The target is the transcription antitermination protein NusB from Rhodospirillales. Its site combines helical surfaces, bearing aromatic, aliphatic and polar side chains, with neighboring loops. All structures and effects on binding described here come from computational prediction, not from experiment.

Target sequence: MTVNPSVARRSAARLVAVQVLYQMEMTATSAEQALVDDRDRRSEAKRGPIAEPDSSLLGRIVRGVSADTKPLDLRIGDALSGDWTVERLEAVLRAILRAGAWELEARPQTPARVCISEWVDVAHAFYSGPEPGLVNAVLDRLGQAIRPGEMGRGN

Starting sequence of the 88-residue minibinder: MSEEEKEEIKRRIIEFLEKEDYDGLVEYLEEVAKSTPPDETIHVFFLGPIPIPNGKPGGKVHIIPVKPPPSVYKYSSEYLVFIIERRR

Structure prediction before any mutation:
């Protein structure tokens, strides 16, 4: 099975973005310093286990989420079911939802179904429980709010 | 904790992984937790095909295994370990 190298690099960028966003939240570091730290970690390894992340996409996700965290959290909160709040989410899960919400808004050239599928795949990299299903449900609801023509009844 | 301390912990983790001694690794991380100040936690990412479940050895060390989709693996027998320190 052959994967387009650009697609693999973008998928790797989304996965690494979660790690970088998590670091920023845990250590209160800036987006720029966290991106430098990530690059340094990967350059120290002789061979990394994954495709080289698309550096443009990685940088856009990390900086975009950092600049717009509060509006993204409000949208995510509106899409969560019942009594759930963004503050109650585990930090990795929160990072995934912030990045997915950011991409749905900021990259209309990527079809919503593809965007959502990619972030659910990232959730599967971190979780073996119900969390990928939650990511799917939340991002689907956000997609319906952000891109109603694309996410209509036909999907 | 100092950068030298982080590097030593990382080196010890790699030694356990090379021996496939996952029980010893968990015991070591419990020791790290005992020496971790009460207002701190240590978060250890294991990127790659490492069979370590999520967990919080000793309460203050958080294991975060990351298993990328097959489509993004370049060298599936390789792994990367890194440590971040949270201060409350």
């Amino acid at each position: 099975m052959t994967v387009n190298p650009s697609v693999a690099r973008r998928s790797a960028a989304r996965l690494v973005a979660v790690q970088v966003l998590y670091q920023m939240e845990m250590t209160a570091t800036s987006a720029e310093q966290a991106l430098v730290d990530d690059r340094d970690r990967r350059s120290e390894a002789k061979r990394g286990p994954i495709a080289e992340p698309d550096s443009s996409l990685l940088g856009r996700i990390v900086r975009g989420v950092s600049a717009d965290t509060k509006p993204l959290d409000l949208r995510i909160g509106d899409a969560l079911s019942g009594d759930w709040t963004v503050e109650r989410l585990e930090a990795v899960l929160r990072a995934i939802l912030r990045a997915g919400a950011w991409e749905l808004e900021a990259r209309p050239q990527t079809p919503a179904r593809v965007c959502i599928s990619e972030w659910v795949d990232v959730a599967h990299a971190f979780y073996s429980g119900p969390e990928p299903g939650l990511v799917n449900a939340v991002l689907d609801r956000l997609g319906q709010a952000i891109r109603p023509g694309e996410m209509g009844r036909g999907n | 904790m100092s950068e030298e301390e982080k590097e030593e912990i990382k080196r010890r983790i790699i030694e356990f992984l090379e021996k496939e001694d996952y029980d010893g690794l968990v015991e070591y991380l419990e020791e790290v937790a005992k020496s971790t100040p009460p207002d701190e936690t240590i978060h250890v990412f294991f990127l790659g095909p490492i069979p370590i479940p999520n967990g919080k050895p000793g309460g203050k060390v958080h294991i975060i295994p990351v298993k990328p989709p097959p489509s993004v693996y370049k060298y599936s027998s390789e792994y990367l370990v890194f440590i971040i320190e949270r201060r409350r």

The binder's three strands lie against target Q19, Y22, Q23, M26, R41, P49 and F126. A long binder loop passes target S11, A12 and L15 and forms backbone hydrogen bonds with P49, A51 and A125. Each variant is made from and compared with the reference, the best design up to that point.

Predicted binding for the I64M/R86Y variant is far weaker than for the starting design. Originally, binder I64 on the second strand rests against target Y22 and F126, and binder R86 on the third strand meets target M26. The variant cannot be placed reliably on the target, so the loss cannot be traced to either substitution.

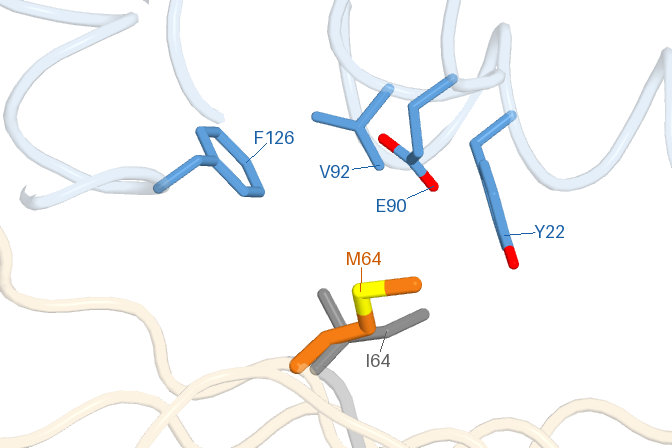
Binder I64M with target Y22, E90, V92 and F126, showing the old side chain in gray, the new one in orange and target residues in blue. Dashes in these pictures mark polar contacts in a single prediction; a bond that most other predictions lack is treated as absent in the text.

I64F alone is expected to weaken binding greatly. The phenylalanine keeps target Y22 and reaches V92, but gives up F126. Elsewhere, binder V66 gains target A125, while binder H43, F45 and E78 lose target M26, Q19 and P49, respectively. The ring probably fits poorly where the branched isoleucine sits, shifting the surrounding interface.

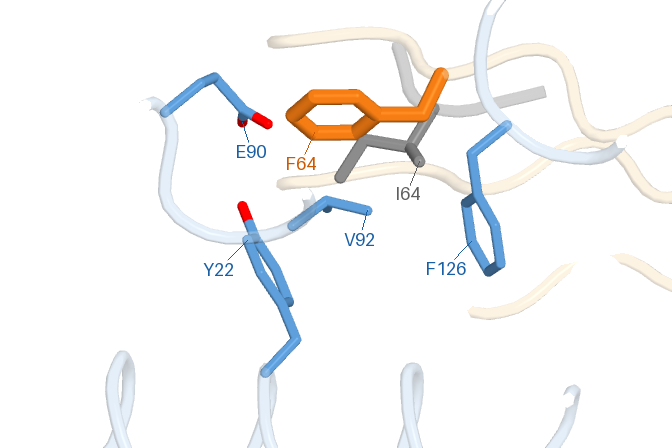
Binder I64F beside target Y22, E90, V92 and F126.

P69F is strongly unfavorable for modelled binding. This proline in the binder's long loop only grazes target L15 and A125, yet its replacement leaves no well-defined binding mode. Direct contacts explain little here; proline may hold the loop in shape, or there may be no room for a phenyl ring.

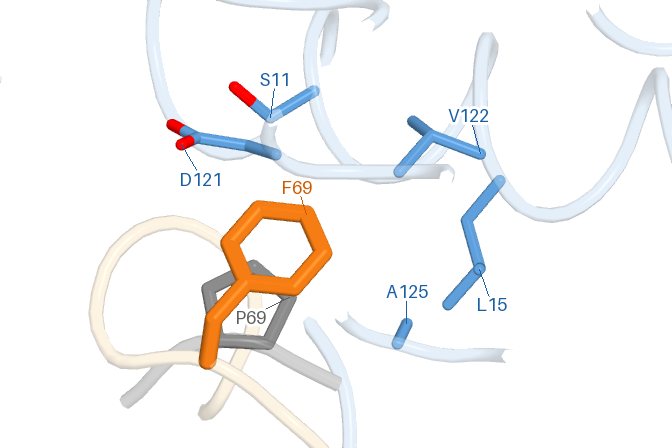
Binder P69F near target S11, L15, D121, V122 and A125.

The net effect of H43W, I64V and R87D is a large drop in predicted binding. In the reference, binder H43 on the first strand hydrogen-bonds to target Y22 and touches M26, binder I64 contacts target Y22 and F126, and binder R87 has no persistent partner. The variant has no dependable placement. Losing the histidine's bond or shortening the isoleucine could matter, but the effects are not separated.

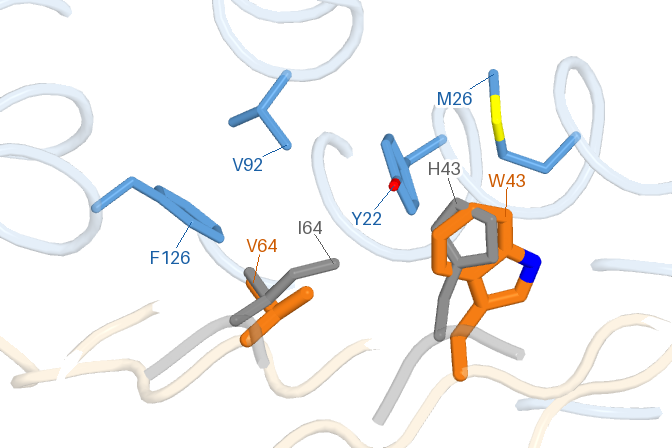
Binder H43W and I64V with target Y22, M26, V92 and F126.

The L80E substitution enhances computed affinity for the target. Leucine at this third-strand position lies against target P49. Glutamate preserves that contact and adds a salt bridge to target R42, which plausibly explains the gain: its methylene groups can cover the proline while its carboxylate reaches the arginine. This variant becomes the reference.

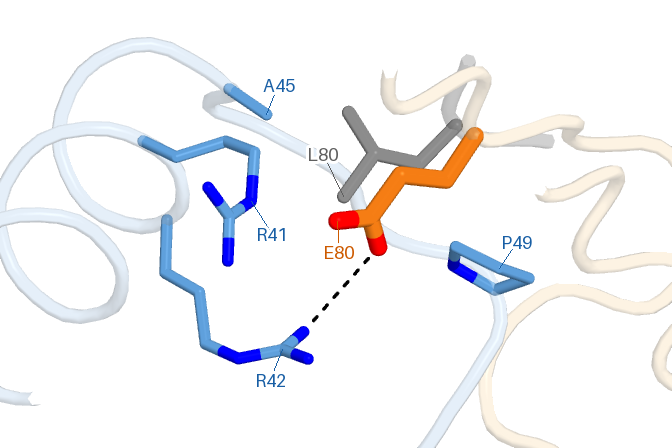
Binder L80E among target R41, R42, A45 and P49.

With F45Y and F82E together, predicted binding falls far below that of the reference. Binder F45, on the first strand, contacts target Q19, Y22 and F126, whereas tyrosine loses Y22. Binder F82, on the third, lies against target Q23 and R41; glutamate forms a salt bridge with R41 but loses Q23. Binder P68 also leaves target L15. The added polarity apparently fails to repay the lost packing, though this variant cannot apportion the cost.

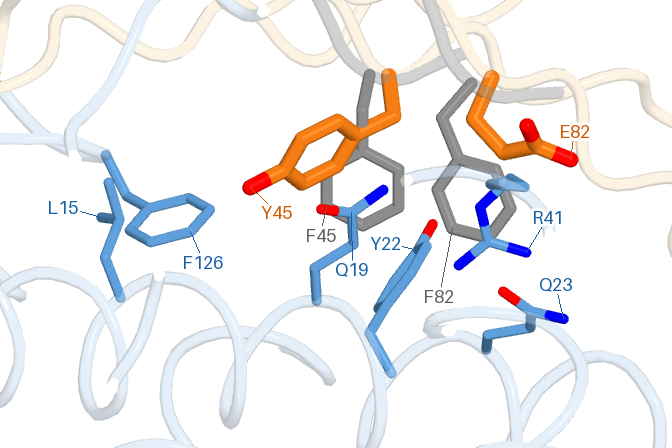
Binder F45Y and F82E with target Q19, Y22, Q23, R41 and F126.

Combining V66I, K74D and F82E is expected to weaken binding sharply. In the binder loop, I66 adds target Q19 to L15 and F126, and D74 keeps the backbone bond to target P49 while gaining a salt bridge to R47. Binder E82 again trades target Q23 for ion pairing with R41. Meanwhile, binder Y75 loses both its contact with target R47 and its backbone bond to P49, and binder P68 loses target L15. New charge pairs thus need not improve a design when neighboring contacts are disturbed.

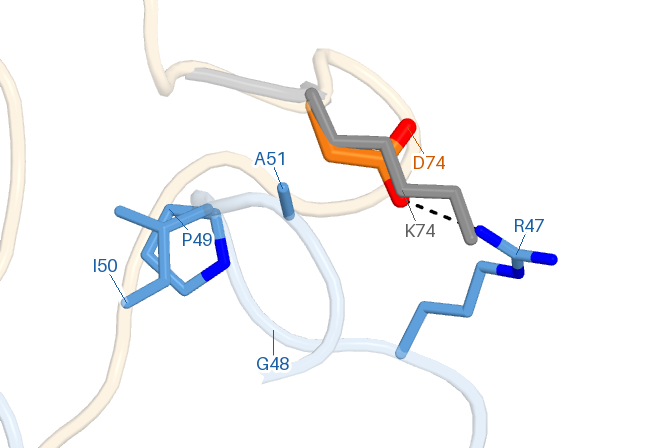
Binder K74D alongside target R47, G48, P49, I50 and A51.

L47K, E80D and I84L are jointly very unfavorable for predicted binding. In the reference, binder L47 on the first strand covers target P49 and I50, binder E80 pairs with target R42, and binder I84 meets target Y22 and Q23. No credible complex emerges for the variant. A lysine charge against nonpolar residues and the shorter reach of aspartate are possible liabilities, neither tested alone.

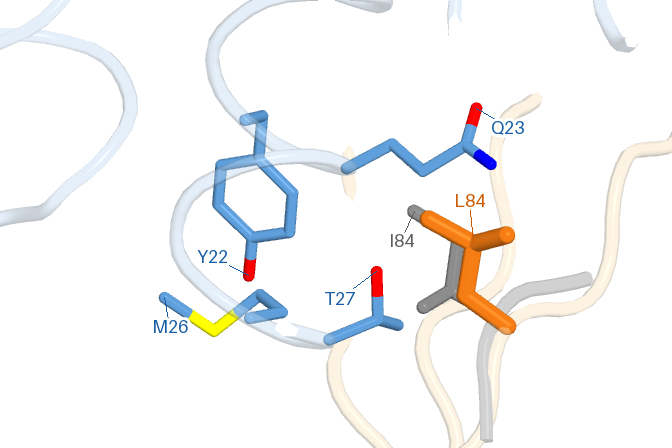
Binder I84L, superimposed on the reference pose, with target Y22, Q23, M26 and T27.

By itself, I84L acts to reduce modelled binding. Both isomers contact target Y22 and Q23 from the third strand, and the only other change is that binder K74 gains target A51. The contacts do not account for the decline, although leucine's different branching may alter the local fit.

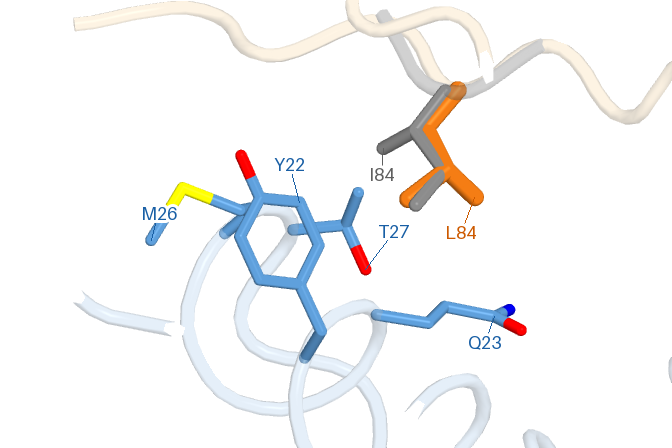
Binder I84L beside target Y22, Q23, M26 and T27.

The single F82E substitution greatly reduces predicted affinity. Glutamate again forms a salt bridge with target R41 and loses Q23, while binder K74 picks up target A51. A broad aromatic face seems to serve this spot better than a carboxylate, which is costly to desolvate. F82E could therefore suffice to explain the losses in both earlier variants containing it, leaving its companions' effects unknown.

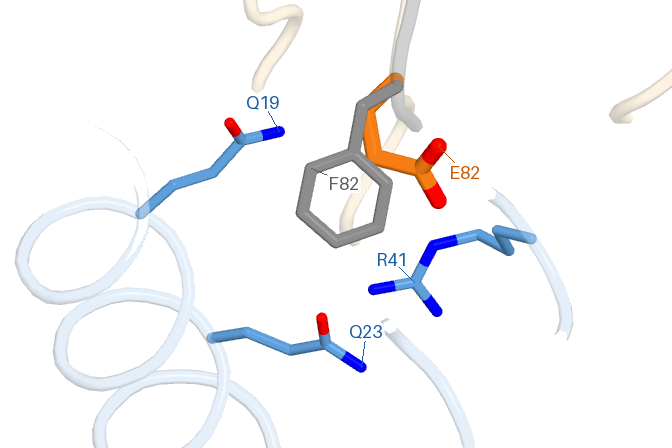
Binder F82E with target Q19, Q23 and R41.

Computed binding for the N54R/K74L/R86V variant is stronger than for the reference. Binder N54, in a loop, has no lasting target contact, whereas arginine reaches far enough to hydrogen-bond to the backbone of target F126 and lie against Y127. Binder L74 retains the backbone bond to target P49 and extends its packing from I50 to A51, a nonpolar stretch suited to leucine. Binder V86 touches target M26, as arginine did. This comparison singles out no substitution, and all three are carried forward.

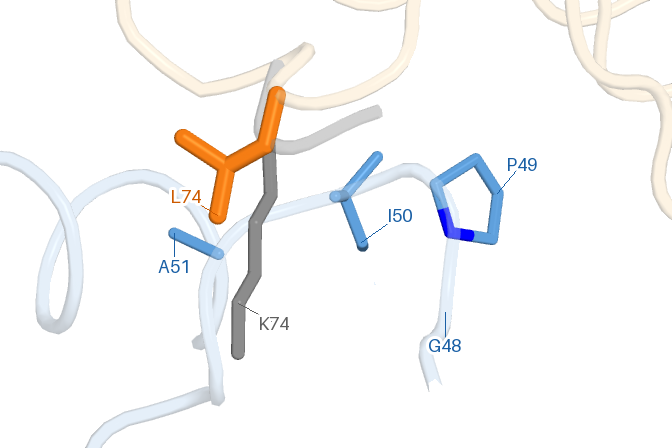
Binder K74L alongside target G48, P49, I50 and A51.

V72F with Y73F, both in the long loop, is expected to weaken binding. Binder F72 keeps valine's contacts with target S11, A12 and A51 and adds L15, I50 and V122, while binder F73 stays on target P49 and binder V66 gains target A125. However, binder R54 leaves target Y127, binder Y75 loses its backbone bond to target P49, and binder E78 loses its salt bridge to target R47. Accommodating the larger ring may pull the loop away from these interactions, though the missing tyrosine hydroxyl could also contribute.

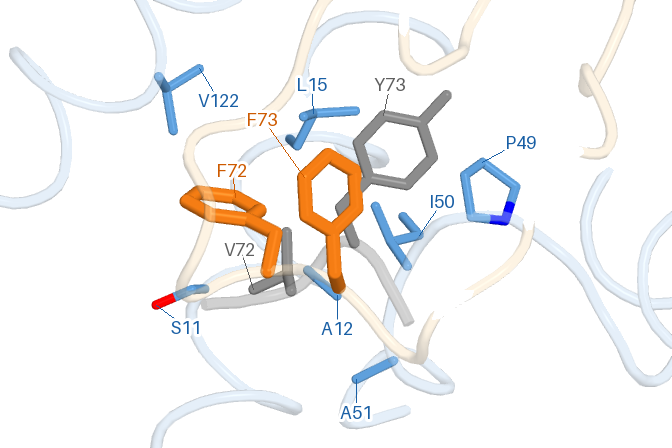
Binder V72F and Y73F with target S11, A12, L15, P49, I50 and V122.

V66W together with E80G is highly unfavorable for predicted binding. In this reference, binder V66 sits against target L15 and F126, and binder E80 against target P49; the variant's position on the target is unresolved. Tryptophan may be too large for the valine's space, while glycine removes a side chain and generally destabilizes strands. Either could be responsible.

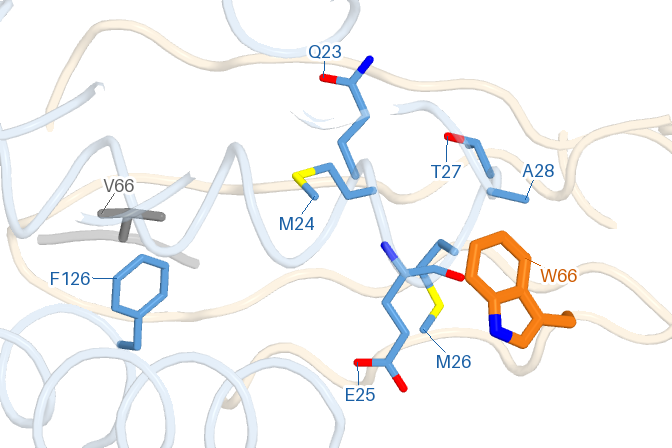
Binder V66W, superimposed on the reference pose, with target Q23 through A28 and F126.

The reversion V86R leaves modelled binding essentially as it was. Either side chain contacts target M26, although binder L47 loses target I50 in the variant. The reference keeps V86, but the earlier gain from the triple substitution more likely comes from N54R, K74L or both.

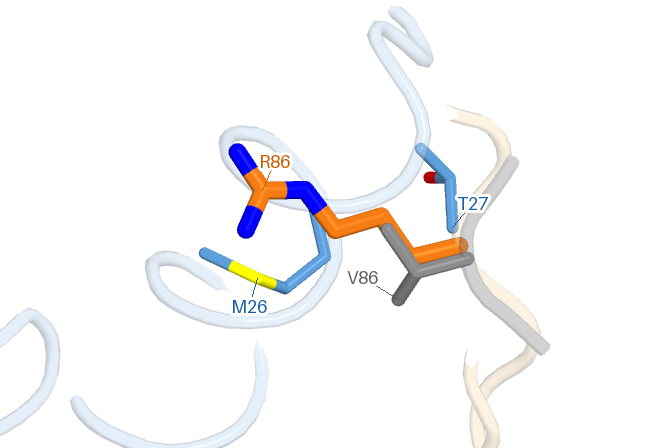
Binder V86R next to target M26 and T27.

The paired substitutions V72I and I84L enhance predicted affinity. Binder I72 retains target S11 and A12 and the backbone bond to A51, and its extra carbon reaches A8. Binder L84 contacts target Y22 and Q23 as isoleucine did, and binder P68 loses target L15. Because I84L alone is unfavorable in an earlier reference, the modest enlargement at position 72 is the likelier cause, although it is not tested separately. Both substitutions are kept.

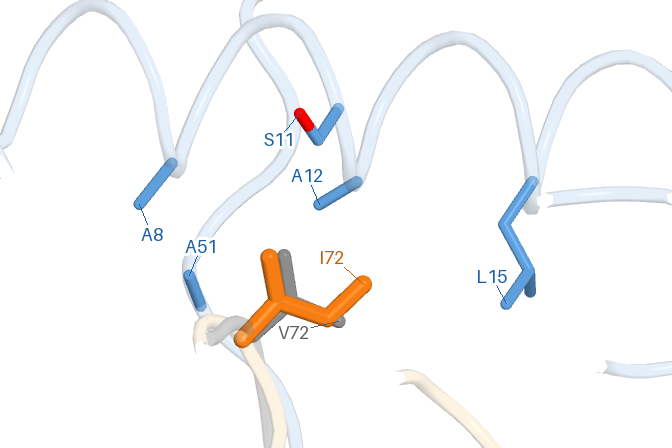
Binder V72I among target A8, S11, A12, L15 and A51.

This last variant is the best design overall. It carries N54R, V72I, K74L, L80E, I84L and R86V, has a confidently modelled interface, and is predicted to bind far better than the starting design.

Final sequence: MSEEEKEEIKRRIIEFLEKEDYDGLVEYLEEVAKSTPPDETIHVFFLGPIPIPRGKPGGKVHIIPVKPPPSIYLYSSEYEVFILEVRR

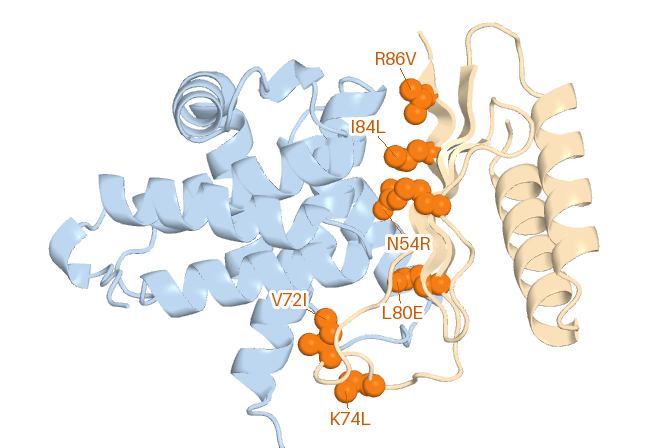
The whole final complex, with the target in pale blue, the binder in pale orange and side chains that differ from the start as orange spheres.

Against NusB, the predictions favor a closely fitted, largely nonpolar binder surface, with H43, F45, I64 and V66 covering target L15, Y22 and F126 and the histidine hydrogen-bonding to Y22. Binder position 82 does better with phenylalanine than glutamate against target Q23 and R41, whereas position 80 suits a glutamate that can reach target R42 while staying on P49. Binder position 84 takes an aliphatic residue, with no evidence that leucine improves on isoleucine, and position 86 accepts valine or arginine.

In the binder's loops, the favored design preserves backbone bonds from positions 67, 72, 74 and 75 to target A125, A51 and P49. It has medium-sized aliphatic side chains at 72 and 74 and an arginine at 54 reaching the backbone of target F126, choices supported only in combination. The predictions disfavor phenylalanine at binder positions 64 and 69, less certainly large rings at 43, 66 and 72, and salt bridges gained at the expense of existing packing or backbone bonds.